The target was an anti-anti-sigma factor from Streptomycetaceae: MPTPNADRPLRITTLTTPTPARVLHLAGEADYTSHHQLRMALAAALHDRPPLLVLDLSDLEFCDSTFLAELFRARSKAPGVPLVLATPGPQVRRLLDITGADQILTVTDSVPAAIEHHVMHIPEQHKHSTGDQLEP

The starting antibody Fv had these heavy (HC) and light (LC) chains, each numbered sequentially: VH: QVKLVESGGGVVQPGRSLRLSCEASGFTFSVFQMHWVRQAPGKGLEWVAVISEFTGKKYYADSVKGRFTISRDNSKNTVFMQMDSLRAEDTAVYYCHRGPIVPELTPAYWGQGTLVTVSS VL: DIQMTQSPSTLSASVGDRVTITCRASQSVDDYLAWYQQKAGKAPKLLIYKASSLQSGVPSRFSGSGSETDFTLTISSLQPDDVATYYCQQNDYYPLTFGQGTKVEIK

Predicted structure:
């Protein structure tokens, strides 16, 4: 009767990086029981409108449709902030593929690749204005 | 083309049971949350139950909790609702409803409904 | 549980009139609010998702606004095809809940 994944709650941590990118590490399961937690974390991460938000999904074991709904809502509420998904596992990648979300959201194989992808797509004039401050 | 086809409705006496089925086609059933929503004759819409796509977690409206059981069989692209201890107030059209994931890409869909009448 | 209260219950208006239907949630539902149109004998049809986003294929005379607890569906110029019952629905918390409905009629 118990589900095999009932005891793996979503855990979200902010990773310190040497770049102005905001990086959130997600672990465990992202489903209906955690979507308000996720919404609050995304809102906090986007509050000061960082030049890039990266979600490190390397330890995210499962997600369902509510995870995607929260990502798209966060993206629409902060449209000037790129949102990149790094290192999704097989289950997460399958959901992105089936829904077509990977045609809208940028997916990379690593956090460094997400940061590199963003730098390559910044117009040359704007590169000088974004790199000065990383501190919490 | 997305299709949801409900079946299993009928006329039953109070205290009896019915089992509703909803067969899905035209989309990848296994990744969608599936819902039942009902509408009593001449009344508004009432959400009844949901079953999650991966974990099988289930949630119910208080009015049916303990009497109705939602389930799914992904190999048959089918969602079910076992309705036990039926009461007159359960008389309604029961809609199968595919919840949205990304509304712009995978919007909500509704079946045609199946009528359940509970009367003596 | 989140109660959704619609107003008015019934509305009669002339073709071309601006029609406004309101929906109040008993607690915040952020923008997790949908509007449905239901014509007699048919399943509900989605009009608005995320409080204000127009579903593909829905005429631009329909619009939604609001957030948190207070939401509005507007029909800028009522047409005969808009005779229906309209429902708001929150999908932020289970149990999902609908407003009681607003029946829109032509005078």

All structures and changes in binding described here were computed, and none was measured.

The first design combined HC T106V with LC D92V. HC Thr106 only grazed target Thr99, whereas LC Asp92 hydrogen-bonded to target His35 and His36 and formed a salt bridge with Arg39. The pair was predicted to be very harmful. No reliable complex emerged, perhaps because valine could not replace the carboxylate.

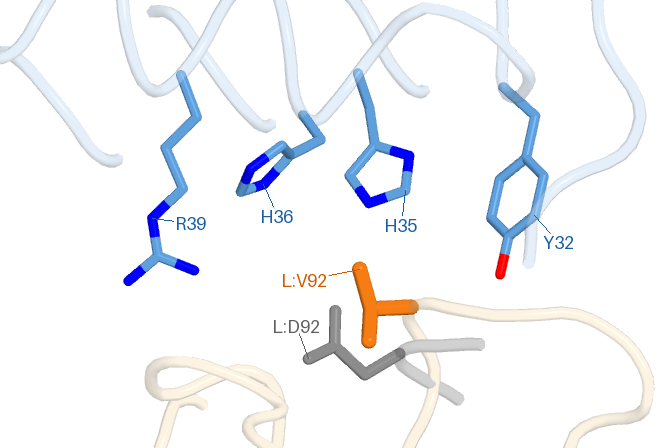
LC D92V near target Tyr32, His35, His36 and Arg39, with the old side chain gray, the new one orange and target residues blue. The close-ups each come from a single predicted structure, whose polar contacts are dashed; a bond that most other predictions lack is treated as absent in the text.

HC F54E and LC D30G came next. HC Phe54 lay against target Cys63, Asp64 and Leu95, while LC Asp30 paired with target Arg39 and Lys77. Predicted affinity decreased sharply, and the binder's placement became uncertain. Putting an acid beside target Asp64 and removing the salt bridges were both plausible causes.

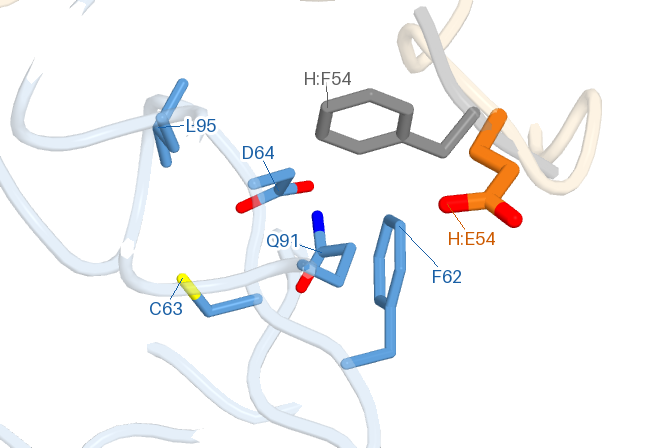
HC F54E beside target Phe62, Cys63, Asp64 and Leu95.

HC V31I and HC I101L altered a valine touching target Leu95 and Ile98 and an isoleucine touching target Ser65, Leu68 and Thr99. The changes were predicted to be harmless but offered no gain and were not kept. Both new residues retained the same partners, suggesting room for similar aliphatic shapes.

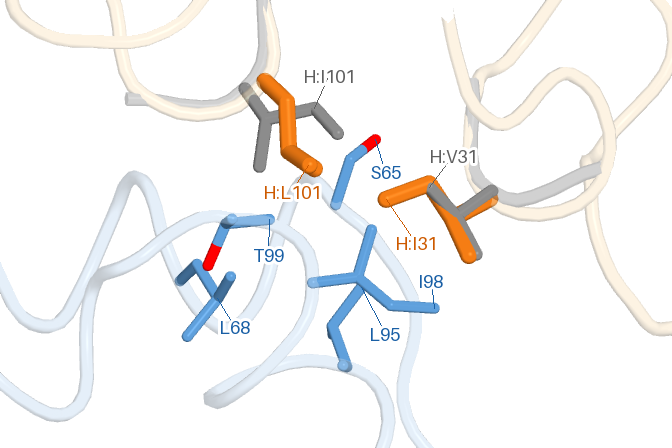
HC I101L and HC V31I with target Ser65, Leu68, Leu95, Ile98 and Thr99.

HC L105F replaced a leucine resting on target Gly100 and Ile104, and LC D30S replaced the acid facing target Arg39 and Lys77. This design was computed to be strongly unfavorable and gave no dependable structure. The ring may have been too bulky, or the charge may have been needed.

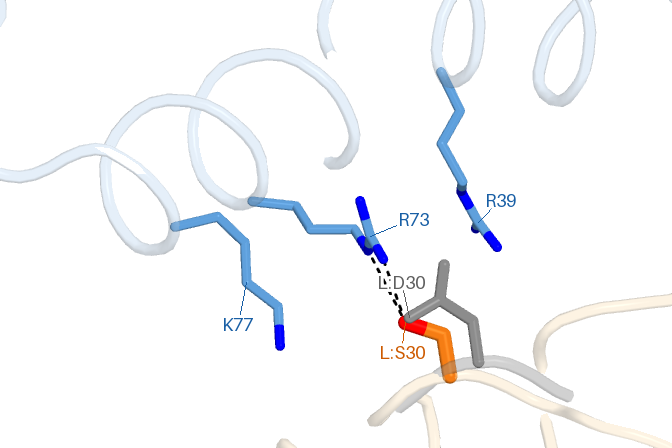
LC D30S with target Arg39, Arg73 and Lys77.

HC I101V shortened the side chain against target Ser65, Leu68 and Thr99, while LC D92F put a ring where aspartate had met target His35, His36 and Arg39. Together they were expected to hurt badly. The new contacts could not be established, but phenylalanine seemed a poor match for that polar patch.

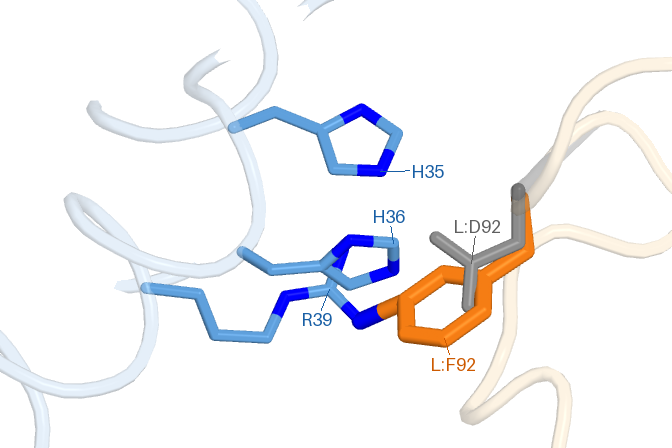
LC D92F with target His35, His36 and Arg39.

Another design joined HC V102L, at a contact with target Phe72, to LC D92A, at the salt bridge with target Arg39. Predicted affinity fell steeply, leaving no trustworthy arrangement of the chains. Small, branched and aromatic replacements for LC Asp92 had now fared alike, which pointed to the missing carboxylate, although none was tested alone.

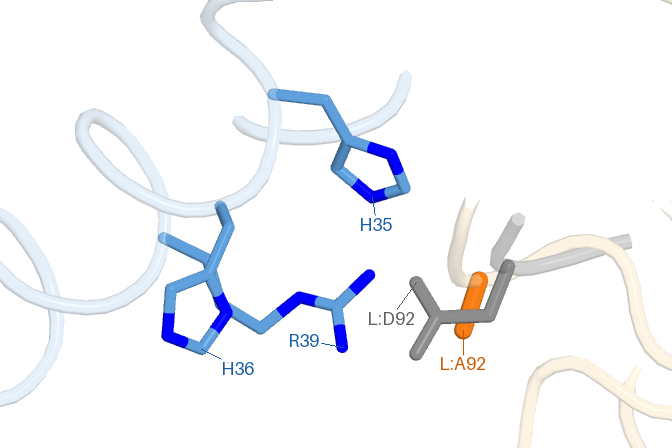
LC D92A with target His35, His36 and Arg39.

HC Y59W and LC Y32K exchanged two tyrosines. HC Tyr59 leaned on target Tyr32, while LC Tyr32 lay against target Arg39 and Arg73 and hydrogen-bonded to Glu70. The design was computed to be about neutral and was set aside. The tryptophan kept its predecessor's contact, but the lysine lost the hydrogen bond and sat near both arginines. The contacts did not explain why this was tolerated.

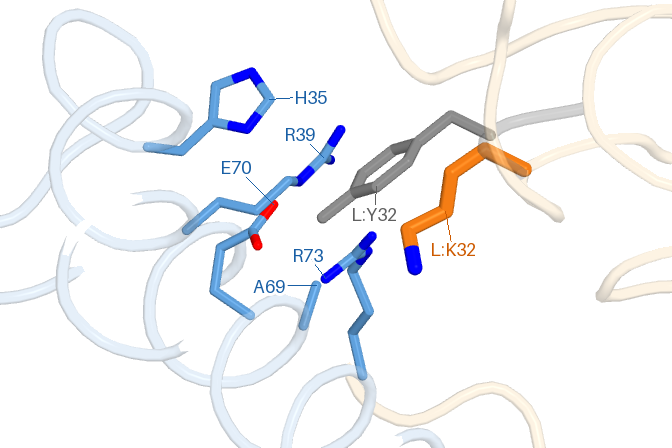
LC Y32K among target Arg39, Glu70 and Arg73.

HC F54L was then paired with LC D92V, replacing the ring on target Cys63, Asp64 and Leu95 and the acid at target His35, His36 and Arg39. The combination was predicted to be severely harmful. No credible binding mode was found, again consistent with a need for LC Asp92, though losing the ring may have contributed.

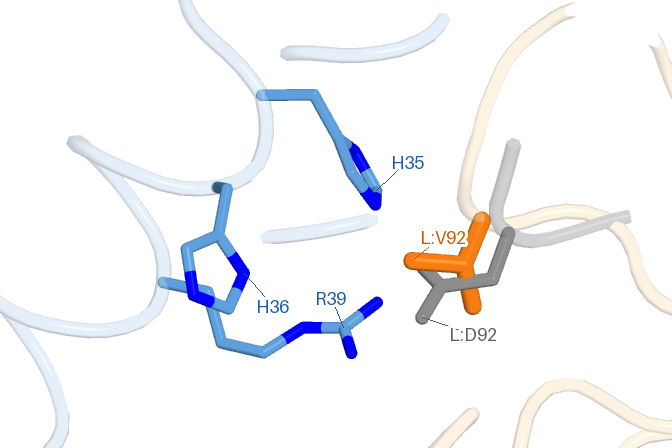
LC D92V with target His35, His36 and Arg39.

Still working from the starting sequence, HC V31I and HC V102P changed one valine touching target Leu95 and Ile98 and another touching target Phe72. Predicted affinity increased, making this the best design so far. HC Ile31 kept only target Ile98, HC Pro102 reached target Ala69 as well as Phe72, and HC Leu105 traded target Ile104 for Phe72 and Ala101. Proline may have stiffened the HC CDR3 loop in a suitable shape, but its effect was not isolated.

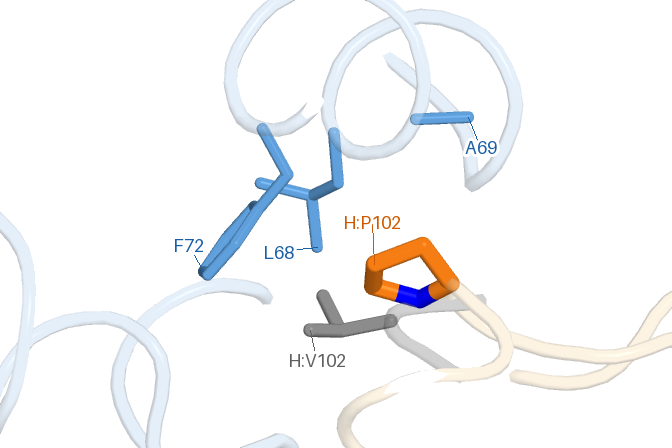
HC V102P with target Leu68, Ala69 and Phe72.

On that background, HC Y59D and LC Y94T removed two rings that touched target Tyr32, to which LC Tyr94 also made a backbone hydrogen bond. Predicted affinity was essentially unchanged, and neither change was retained. Both smaller residues still touched target Tyr32, suggesting that rings were not essential. The backbone bond, some HC Phe54 packing and the salt bridge from LC Asp30 to target Arg39 disappeared, perhaps offset by new hydrogen bonds to target Thr33 and Thr66.

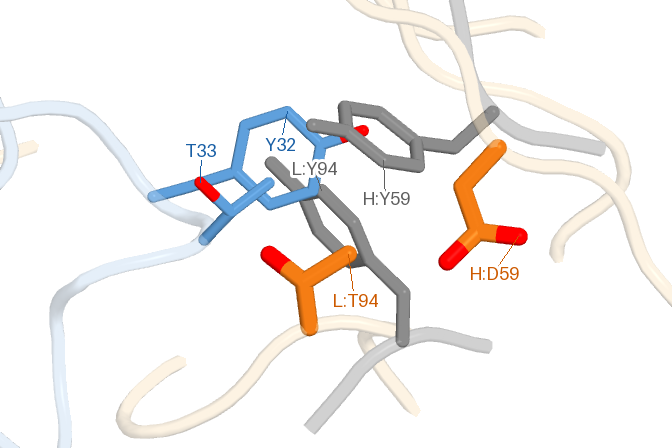
HC Y59D and LC Y94T with target Tyr32 and Thr33.

HC Q33N and HC S52R followed. HC Gln33 only brushed target Asp64, Ser65 and Thr66, and HC Ser52 had no lasting target contact. The pair was computed to be highly favorable and joined the best design so far. Both new residues hydrogen-bonded to target Ser65, and HC Arg52 formed a salt bridge with target Asp64. Its positive charge may also have eased repulsion between that acid and HC Glu53, although the two changes shared the credit.

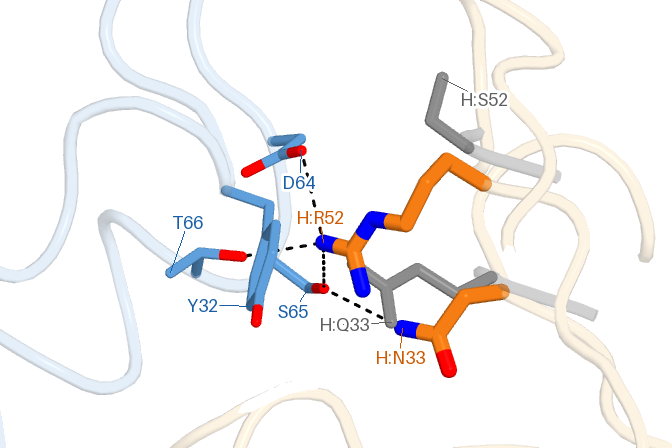
HC S52R and HC Q33N with target Asp64, Ser65 and Thr66.

HC I101F enlarged a residue lying on target Ser65 and Thr99, and HC L105S shrank one lying on target Phe72, Thr99 and Ala101. These changes were expected to hurt and were dropped. The phenylalanine kept the same partners, but the serine made no stable contact, and HC Asn33 lost its bond to target Ser65. Reduced hydrophobic packing was a likely cause.

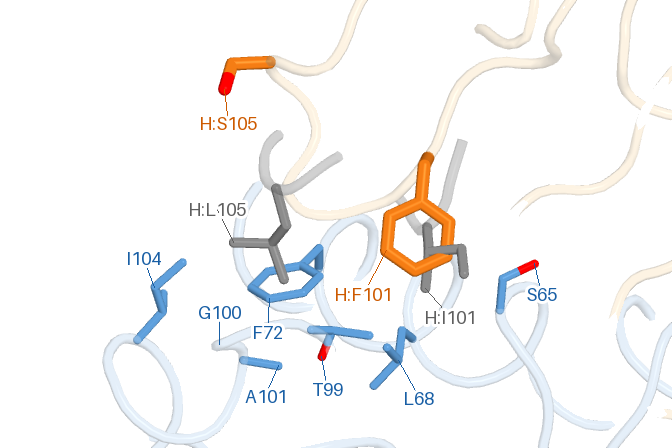
HC I101F and HC L105S with target Ser65, Phe72, Thr99 and Ala101.

HC G56D and LC L96W altered two positions without persistent target contacts. They were predicted to be helpful and were carried forward. Neither new residue engaged the target steadily, but LC Asp92 moved a hydrogen bond from target His36 to His35, while LC Tyr93 gained packing against target His35 and a bond to His36. Some contacts elsewhere were lost. An indirect effect on loop shape was possible, but the contacts gave no clear explanation.

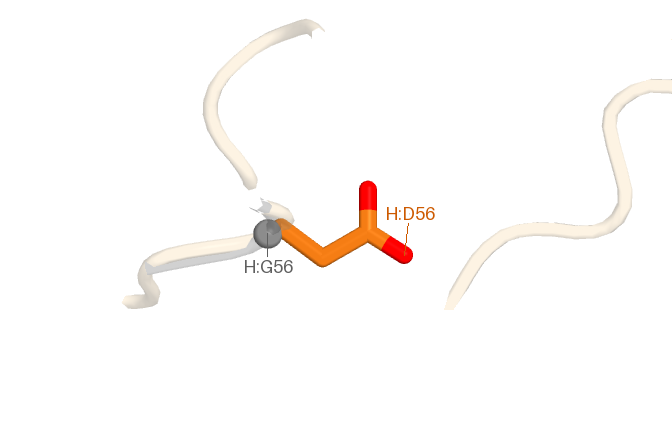
HC G56D, with no target residue near enough to be drawn.

HC R52S and HC P102W replaced the arginine bonded to target Asp64, Ser65 and Thr66 and the proline against target Ala69 and Phe72. Relative to the best design so far, predicted affinity decreased greatly. The binder could not be placed reliably, possibly because the polar bonds were gone or tryptophan crowded the target helix.

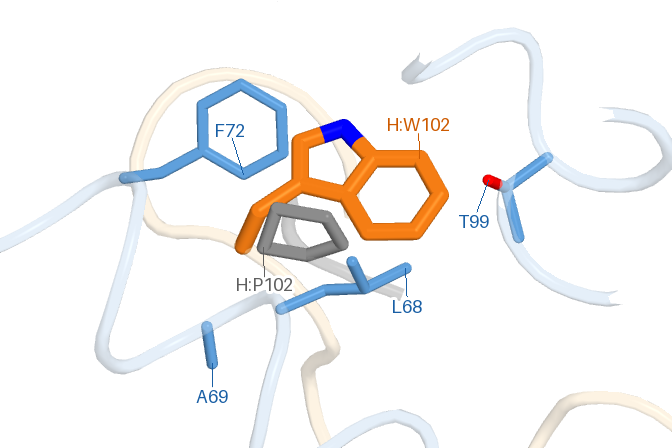
HC P102W with target Leu68, Ala69, Phe72 and Thr99.

HC Y59N and LC Y94S again replaced the tyrosines touching target Tyr32. This design was computed to be very unfavorable and yielded no convincing complex. Because aspartate and threonine had been tolerated here, ring loss alone seemed an insufficient reason. Threonine's extra methyl group or aspartate's charge may have mattered.

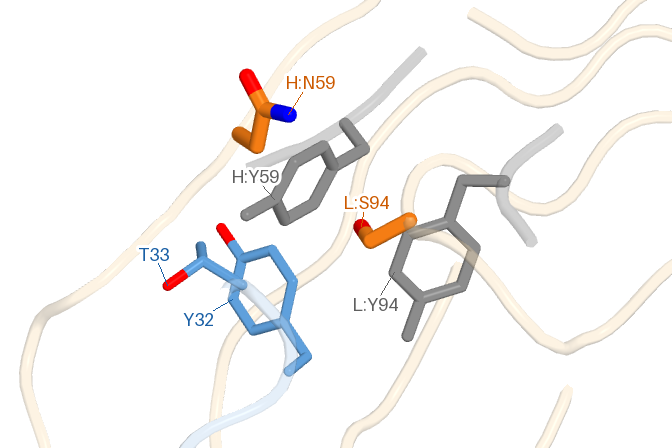
LC Y94S and HC Y59N with target Tyr32 and Thr33.

The best design overall carried HC V31I, Q33N, S52R, G56D and V102P together with LC L96W, and was predicted to bind far better than the start: VH: QVKLVESGGGVVQPGRSLRLSCEASGFTFSIFNMHWVRQAPGKGLEWVAVIREFTDKKYYADSVKGRFTISRDNSKNTVFMQMDSLRAEDTAVYYCHRGPIPPELTPAYWGQGTLVTVSS VL: DIQMTQSPSTLSASVGDRVTITCRASQSVDDYLAWYQQKAGKAPKLLIYKASSLQSGVPSRFSGSGSETDFTLTISSLQPDDVATYYCQQNDYYPWTFGQGTKVEIK

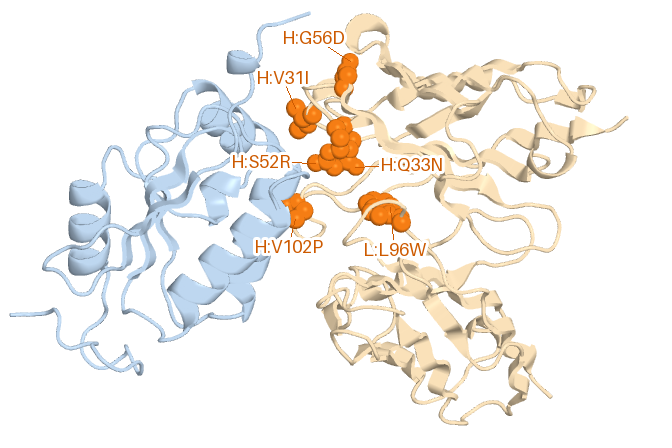
The final complex, with the target pale blue, the binder pale orange and side chains that differ from the start as orange spheres.

Taken together, the predictions favored a positive charge and hydrogen-bonding groups facing target Asp64, Ser65 and Thr66, supplied by HC Arg52 and Asn33. They favored compact nonpolar residues at HC 31, 101, 102 and 105 against the helical surface around target Phe72, Ile98 and Thr99, and retained HC Phe54 beside target Leu95. Acids at LC 30, 31 and especially 92 suited the basic patch of target Arg39, Arg73 and Lys77. HC Asp56 and LC Trp96 were favored as a pair, and tyrosines at HC 59 and LC 94 were a sound, though not unique, choice beside target Tyr32. Judging from paired changes, the predictions argued against removing the acid at LC 30 or 92, giving up HC Arg52 or Phe54, placing tryptophan at HC 102 or either serine or phenylalanine at HC 105, and combining HC Asn59 with LC Ser94.